# Fitting a minibinder to a Microviridae nonstructural protein

A phenylalanine sits just beyond a pair of prolines, on a strand of a nonstructural protein from Microviridae sp. That strand, a nearby helix and the surrounding loops form the site considered here. The starting binder is a helical protein of 73 residues. None of these binders has been made or assayed; all structures and binding effects are predictions.

Target sequence (possibly a single domain of the protein): MIFKIFSVYDQKAECYLPPFYLPNRNVAVRTFQDSVNNPSHAFNHHPGDYVLVELGEFDDNSASFDIYPALKSLGTAFEYITKEGQPHESQ

Starting binder: SERERKRRRFRRKAERILRELEREGFLSPRTAASILEFYGSRPDADAARQRFRNLLLALGISRERVEALFRAN

This is the structural model for those sequences.
């Protein structure tokens, strides 16, 4: 089976969070958007710092990785935040 | 088979963890269902568990919280 490989780039720390697998891009976008719109979540608190990226594919039959020559940005957390989910860092 | 029993046990644990995250507002019901179907359908439960743990970490859940979720469910 082919797994899609994703990560989140932390622009402030200049590193990628541990990669994870999901079945397709749509599930990854929905998962990211849900996290971003949770007011208790780090992605909500600093949405300009986090970028969802797609890295490639993994075939669990052959243990083969097919990593893209250039990773594919699926956008920053800012692009997925709703008005209700916007961070409120100072009260 | 033993592999099938391990897969079913993991699926139930993943379901309980995802329901808890959903109740906390961390995931929508539709997203939680998609994640459960993907990870809960894997034939290798041990690999699926490790990959599921990594997903939770990548979503910004602290290592301490992830450990607690697995312990409690």
């Amino acid at each position: 089976m082919i797994f899609k490989i994703f990560s989140v780039y932390d622009q402030k720390a200049e590193c990628y969070l541990p990669p994870f697998y999901l079945p397709n891009r749509n599930v990854a976008v929905r998962t990211f958007q849900d996290s971003v719109n949770n007011p208790s979540h780090a992605f909500n608190h600093h949405p300009g710092d986090y970028v969802l990226v797609e890295l490639g594919e993994f075939d669990d039959n052959s243990a083969s990785f097919d990593i893209y020559p250039a990773l594919k940005s699926l956008g920053t957390a800012f692009e997925y935040i709703t008005k209700e989910g916007q961070p409120h860092e100072s009260q | 088979s033993e592999r099938e029993r391990k897969r079913r046990r993991f699926r139930r644990k993943a379901e309980r963890i995802l329901r808890e995250l959903e109740r906390e507002g961390f995931l929508s019901p539709r997203t939680a269902a998609s994640i459960l179907e993907f990870y809960g359908s894997r034939p290798d439960a041990d690999a699926a568990r490790q990959r599921f743990r990594n997903l939770l970490l990548a979503l910004g859940i602290s290592r301490e919280r992830v450990e607690a979720l697995f312990r409690a469910n």

Each round mutates the template, meaning the best design so far, and is judged against it. The first template is the starting binder, which the model cannot place on the target with confidence.

## Helix 3 and the loop before helix 2

Round 1 makes L55G in the binder's helix 3, and the modelled complex seems more loosely bound. Neither version has a reliable pose, so contacts cannot explain the difference. Glycine removes a hydrophobic side chain and tends to weaken helices, and either effect could contribute. L55 stays.

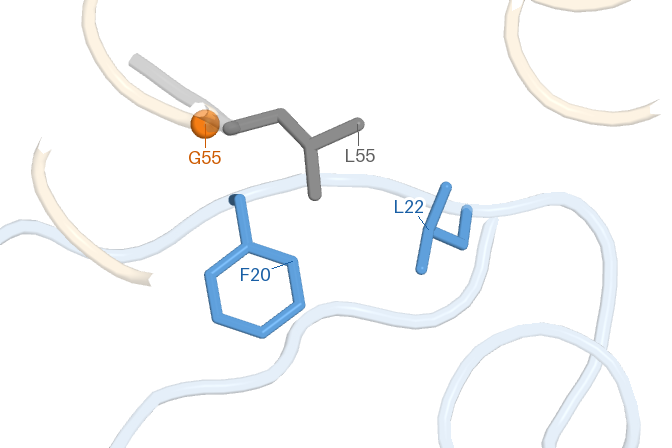
L55G near target F20 and L22, with the old side chain in gray, the new one in orange and target residues in blue. The close-ups each come from a single predicted structure, whose polar contacts are dashed; a bond that most other predictions lack is treated as absent in the text.

Following F26Y/L55E in round 2, predicted binding is reduced. The first mutation adds a hydroxyl to a loop aromatic, and the second puts a charge in helix 3. The pose remains uncertain and neither can be singled out, although both losses so far involve giving up L55. The pair is discarded.

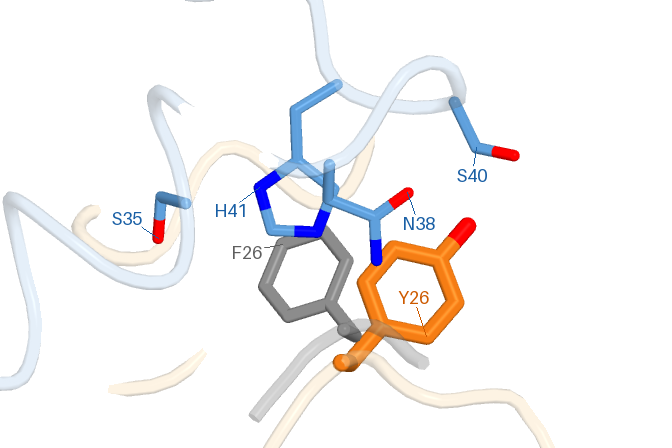
F26Y with target S35, N38, S40 and H41.

Per the model, A58L in round 3 probably boosts affinity by a large margin. The binder now has a defined pose, in which L58 of helix 3 rests against target F20 and F43 while its backbone hydrogen-bonds to target H41. Leucine reaches farther than alanine and suits aromatic neighbors, which may help settle the helix. This variant becomes the template.

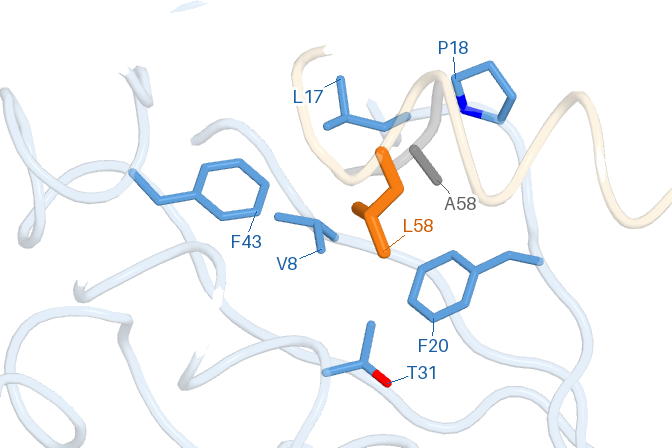
A58L among target V8, L17, P18, F20, T31 and F43.

## Helix 2 and its flanking loops

In round 4, the predicted interaction between the target and the Y39R variant suffers badly. Y39, in helix 2, forms a hydrogen bond to the backbone of target Y21; with arginine, the binder has no dependable placement. Arginine can also donate hydrogen bonds, so the trouble may be its charge and flexibility beside a largely nonpolar strand. Y39 is retained.

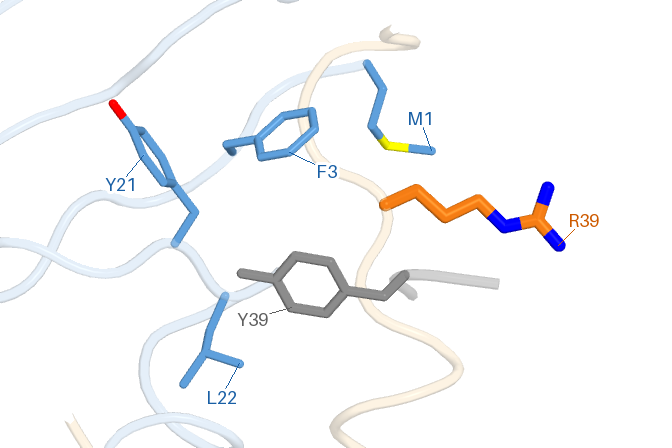
Y39R, laid onto the earlier design's pose, with target M1, F3, Y21 and L22.

With F26M in round 5, the computed complex seems about as tightly bound as before. Phenylalanine and methionine both merely graze target D34 and N38 from this loop, so the ring appears to have little to offer here. A tie leaves the template unchanged.

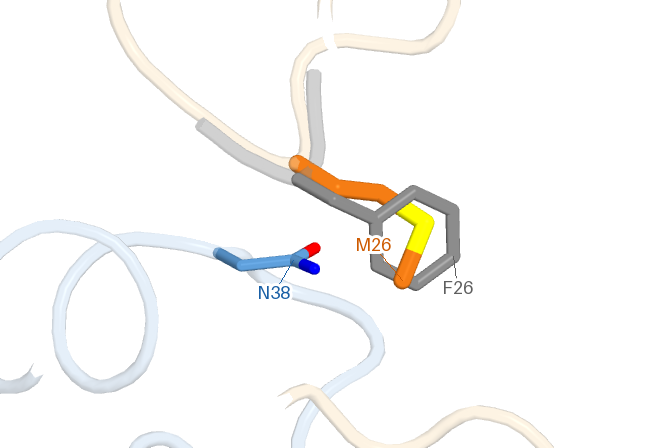
F26M beside target N38.

Following S34D in round 6, predicted binding is essentially unaltered. Binder S34, in helix 2, lies against target V27 and hydrogen-bonds to target R30. Aspartate keeps the V27 contact and turns the hydrogen bond into a salt bridge. The charges are complementary, but the cost of stripping water from them may offset their attraction. The mutation is not adopted.

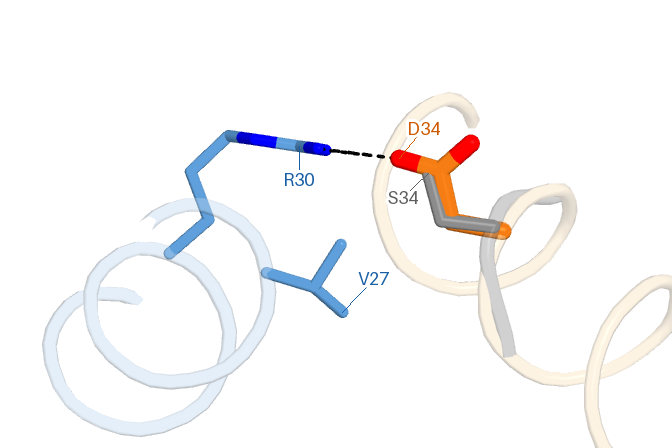
S34D with target V27 and R30.

Round 7 makes I35F, which per the model probably lowers affinity sharply. I35 of helix 2 only brushes target L22 and T31, and with phenylalanine the pose becomes uncertain. A light contact need not mean spare room: the ring may crowd the target or disturb the binder's own core. I35 stays.

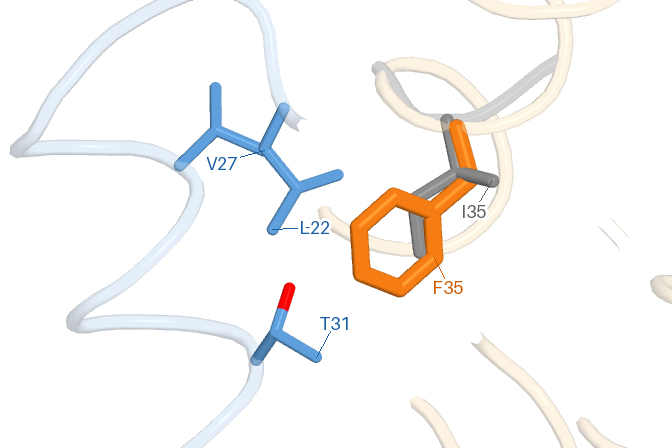
I35F, superimposed on the earlier design's pose, with target L22, V27 and T31.

The modelled interaction with the F38W variant of round 8 suffers greatly. F38 projects from helix 2 onto target F3, L22 and P23, a hydrophobic patch well suited to a phenyl ring. With tryptophan, the model no longer finds a convincing arrangement, perhaps because the larger ring system does not fit. F38 is kept.

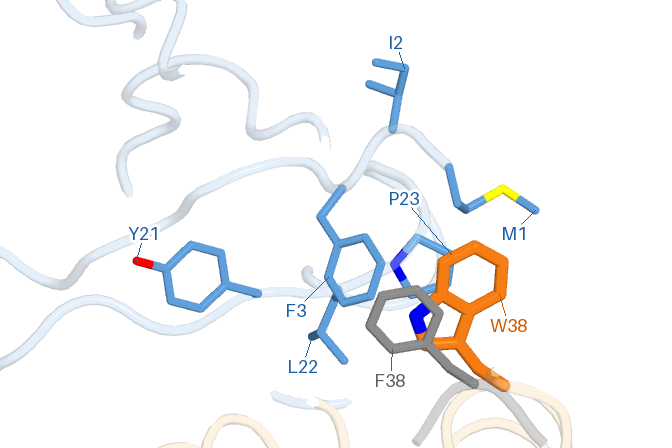
F38W among target M1, I2, F3, Y21, L22 and P23.

With R42S in round 9, the predicted complex seems much more loosely bound. R42, in the loop after helix 2, lies along target M1 and F3 and forms a salt bridge with target D60. Arginine suits this spot because it carries a charged tip on a long hydrocarbon stem. Serine retains only a faint touch on M1, and is rejected.

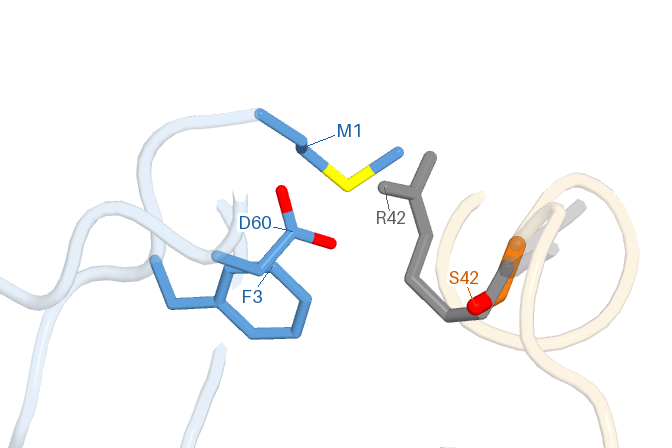
R42S with target M1, F3 and D60.

Following F26M/S34D in round 10, computed binding is about the same. M26 still skims target D34 and N38, while binder D34 meets V27 and pairs with target R30. Binder F38 also gains a contact with target M1, without evident benefit. These mutations are as neutral together as apart, and the template stands.

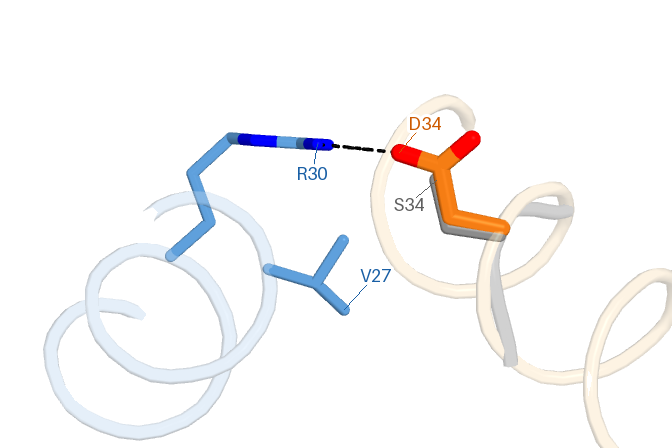
S34D, from the F26M/S34D pair, with target V27 and R30.

Per the model, R42A in round 11 probably lowers affinity a great deal. Like serine, alanine gives up F3 and the D60 salt bridge and hardly reaches M1. Binder T31 picks up a packing contact with target D34, which does not make up the loss. Since polar and nonpolar short residues both fare poorly, arginine's reach or charge, or both, seem to matter. R42 remains.

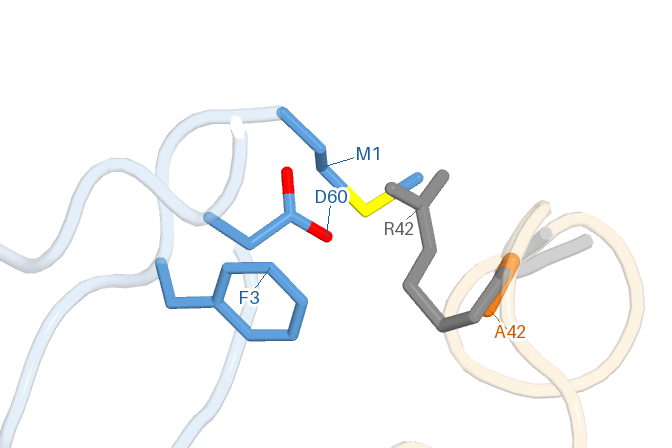
R42A with target M1, F3 and D60.

## Where helices 2 and 3 meet the target

In round 12, the predicted interaction with the R51L variant is largely unaffected. R51 of helix 3 leans on target F3 and Y21, and leucine does the same. This arginine, unlike R42, has no salt bridge to the target and appears to serve mainly as nonpolar surface. With nothing gained, R51 stays.

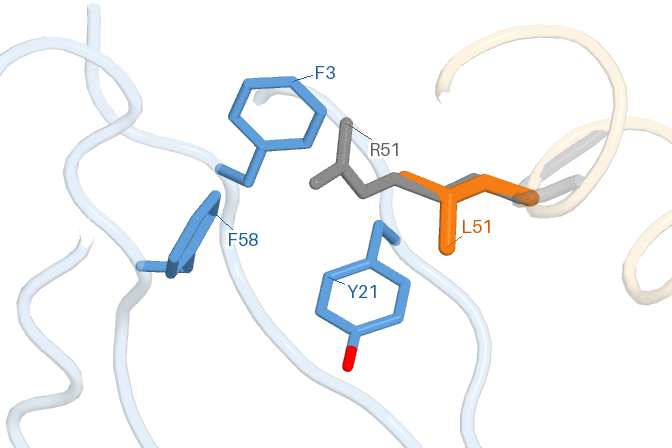
R51L with target F3, Y21 and F58.

With F26M/T31S in round 13, the modelled complex seems about as tightly bound as the template's. Position 26 keeps its glancing contacts. In helix 2, binder T31 touches target T31 and hydrogen-bonds to target D34; serine, lacking the methyl group, keeps only the hydrogen bond. The methyl therefore looks dispensable, but the pair is not carried forward.

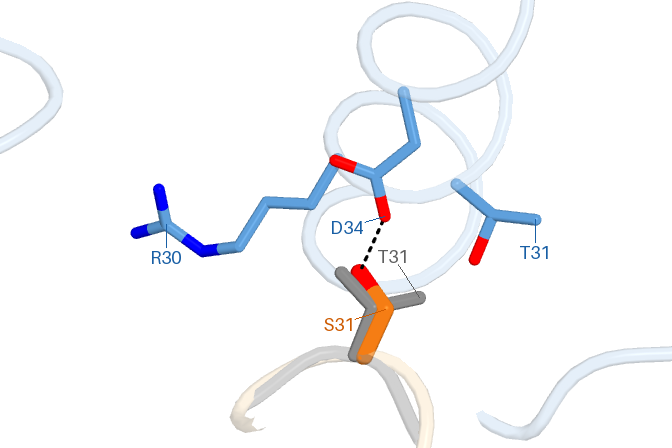
Binder T31S with target R30, T31 and D34.

Following L59Q in round 14, predicted binding is greatly reduced. L59 of helix 3 makes only light contact with target T31, S35, N38 and H41, yet glutamine leaves the pose unresolved. Those contacts hardly account for so large a loss. The leucine may also support the binder's fold in a way a polar amide cannot, and it is retained.

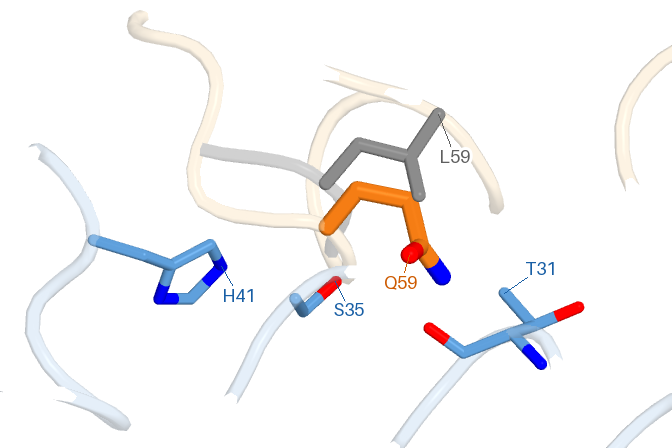
L59Q, placed on the earlier design's pose, with target T31, S35 and H41.

Per the model, T31S/S34D in round 15 probably boosts affinity. Binder S31 keeps the hydrogen bond to target D34 but leaves target T31, and binder D34 rests on V27 and forms the salt bridge with target R30. Binder F38 extends to M1, as it does in the neutral round 10. Neither mutation has helped before, so the gain belongs to the pair. Perhaps the smaller residue lets helix 2 sit better for the charge pairing, though the contacts do not establish this. Both mutations enter the template.

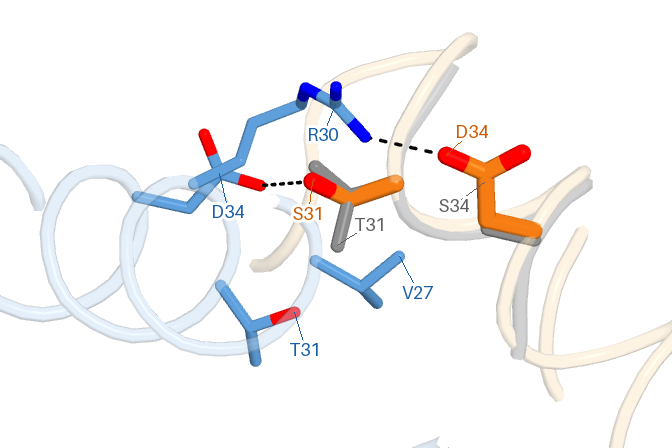
Binder T31S/S34D with target V27, R30, T31 and D34.

The predicted interaction with the L58G variant of round 16 benefits greatly. Leucine's packing on target F20 and F43 gives way to slight contacts with V8, L17, P18, F20 and F43, and position 58 loses its backbone hydrogen bond to H41. Elsewhere, the backbones of binder E24 and G25 gain hydrogen bonds to target N38, and the backbone of binder F26 bonds to that of target S35.

Size alone cannot explain this position, since leucine outperforms alanine and glycine, in a later template, outperforms leucine. Leucine may anchor one arrangement, while glycine's backbone freedom may permit another that brings the loop around F26 closer to the target. G58 is carried forward.

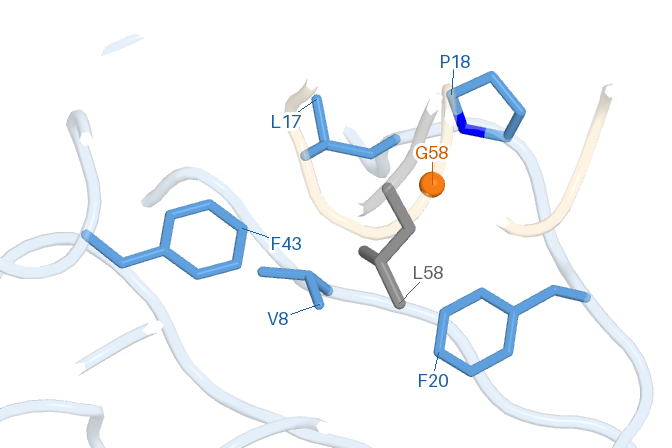
L58G among target V8, L17, P18, F20 and F43.

With D34E/Y39L in round 17, the computed complex seems about as tightly bound as before. Glutamate preserves the contact with target V27 and the salt bridge to target R30. L39 loses the hydrogen bond to the Y21 backbone and finds no lasting contact. Unless the two changes cancel, that bond is dispensable in this template, suggesting that the loss with Y39R owes more to introducing arginine. The template is unchanged.

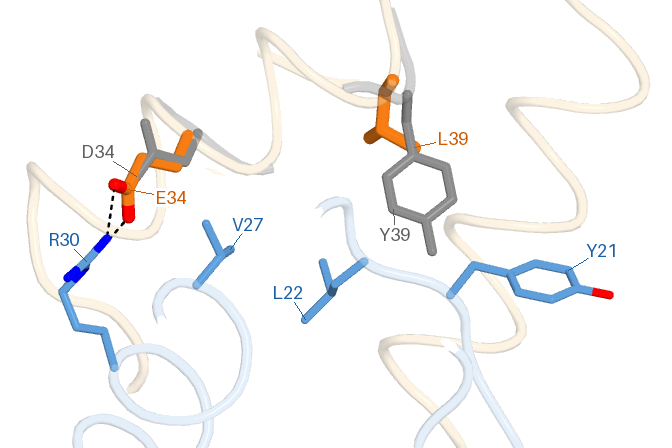
Binder D34E/Y39L with target Y21, L22, V27 and R30.

## The whole interface

The best design is the round 16 template, which differs from the start by T31S/S34D/A58G. Its predicted binding is far better than the starting binder's, and its interface is modelled with confidence.

Final binder: SERERKRRRFRRKAERILRELEREGFLSPRSAADILEFYGSRPDADAARQRFRNLLLGLGISRERVEALFRAN

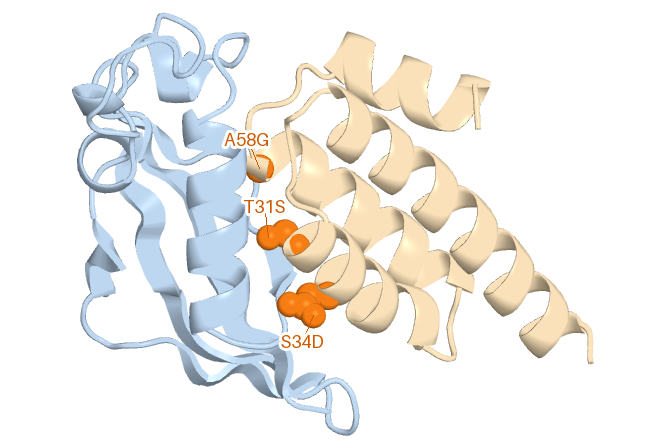
The whole final complex, with the target in pale blue, the binder in pale orange and side chains that differ from the start as orange spheres.

Along the target's strands, the predictions favor nonpolar surface of the right size. Binder F38 covers target M1, F3, Y21, L22 and P23, while binder L55 meets F20 and L22, L57 meets P18, and L59 meets target T31. Binder position 51 accepts arginine or leucine against F3 and Y21. Position 42 is best served by arginine, which spans M1 and F3 and pairs with D60.

At the target's helix, they favor polar partners. Binder S28 and S31 hydrogen-bond to target D34, and an acid at binder position 34, together with S31, complements target R30. Binder R30 also lies close to that arginine, a meeting of like charges that no round tests. Glycine is preferred at binder position 58, where it accompanies backbone hydrogen bonds from binder residues 24 to 26 to target S35 and N38, and from L59 to H41.

The predictions argue against larger rings at binder positions 35 and 38, arginine at 39, short side chains at 42 and glutamine at 59. On weaker evidence, obtained without a reliable pose, they also argue against giving up the leucine at 55.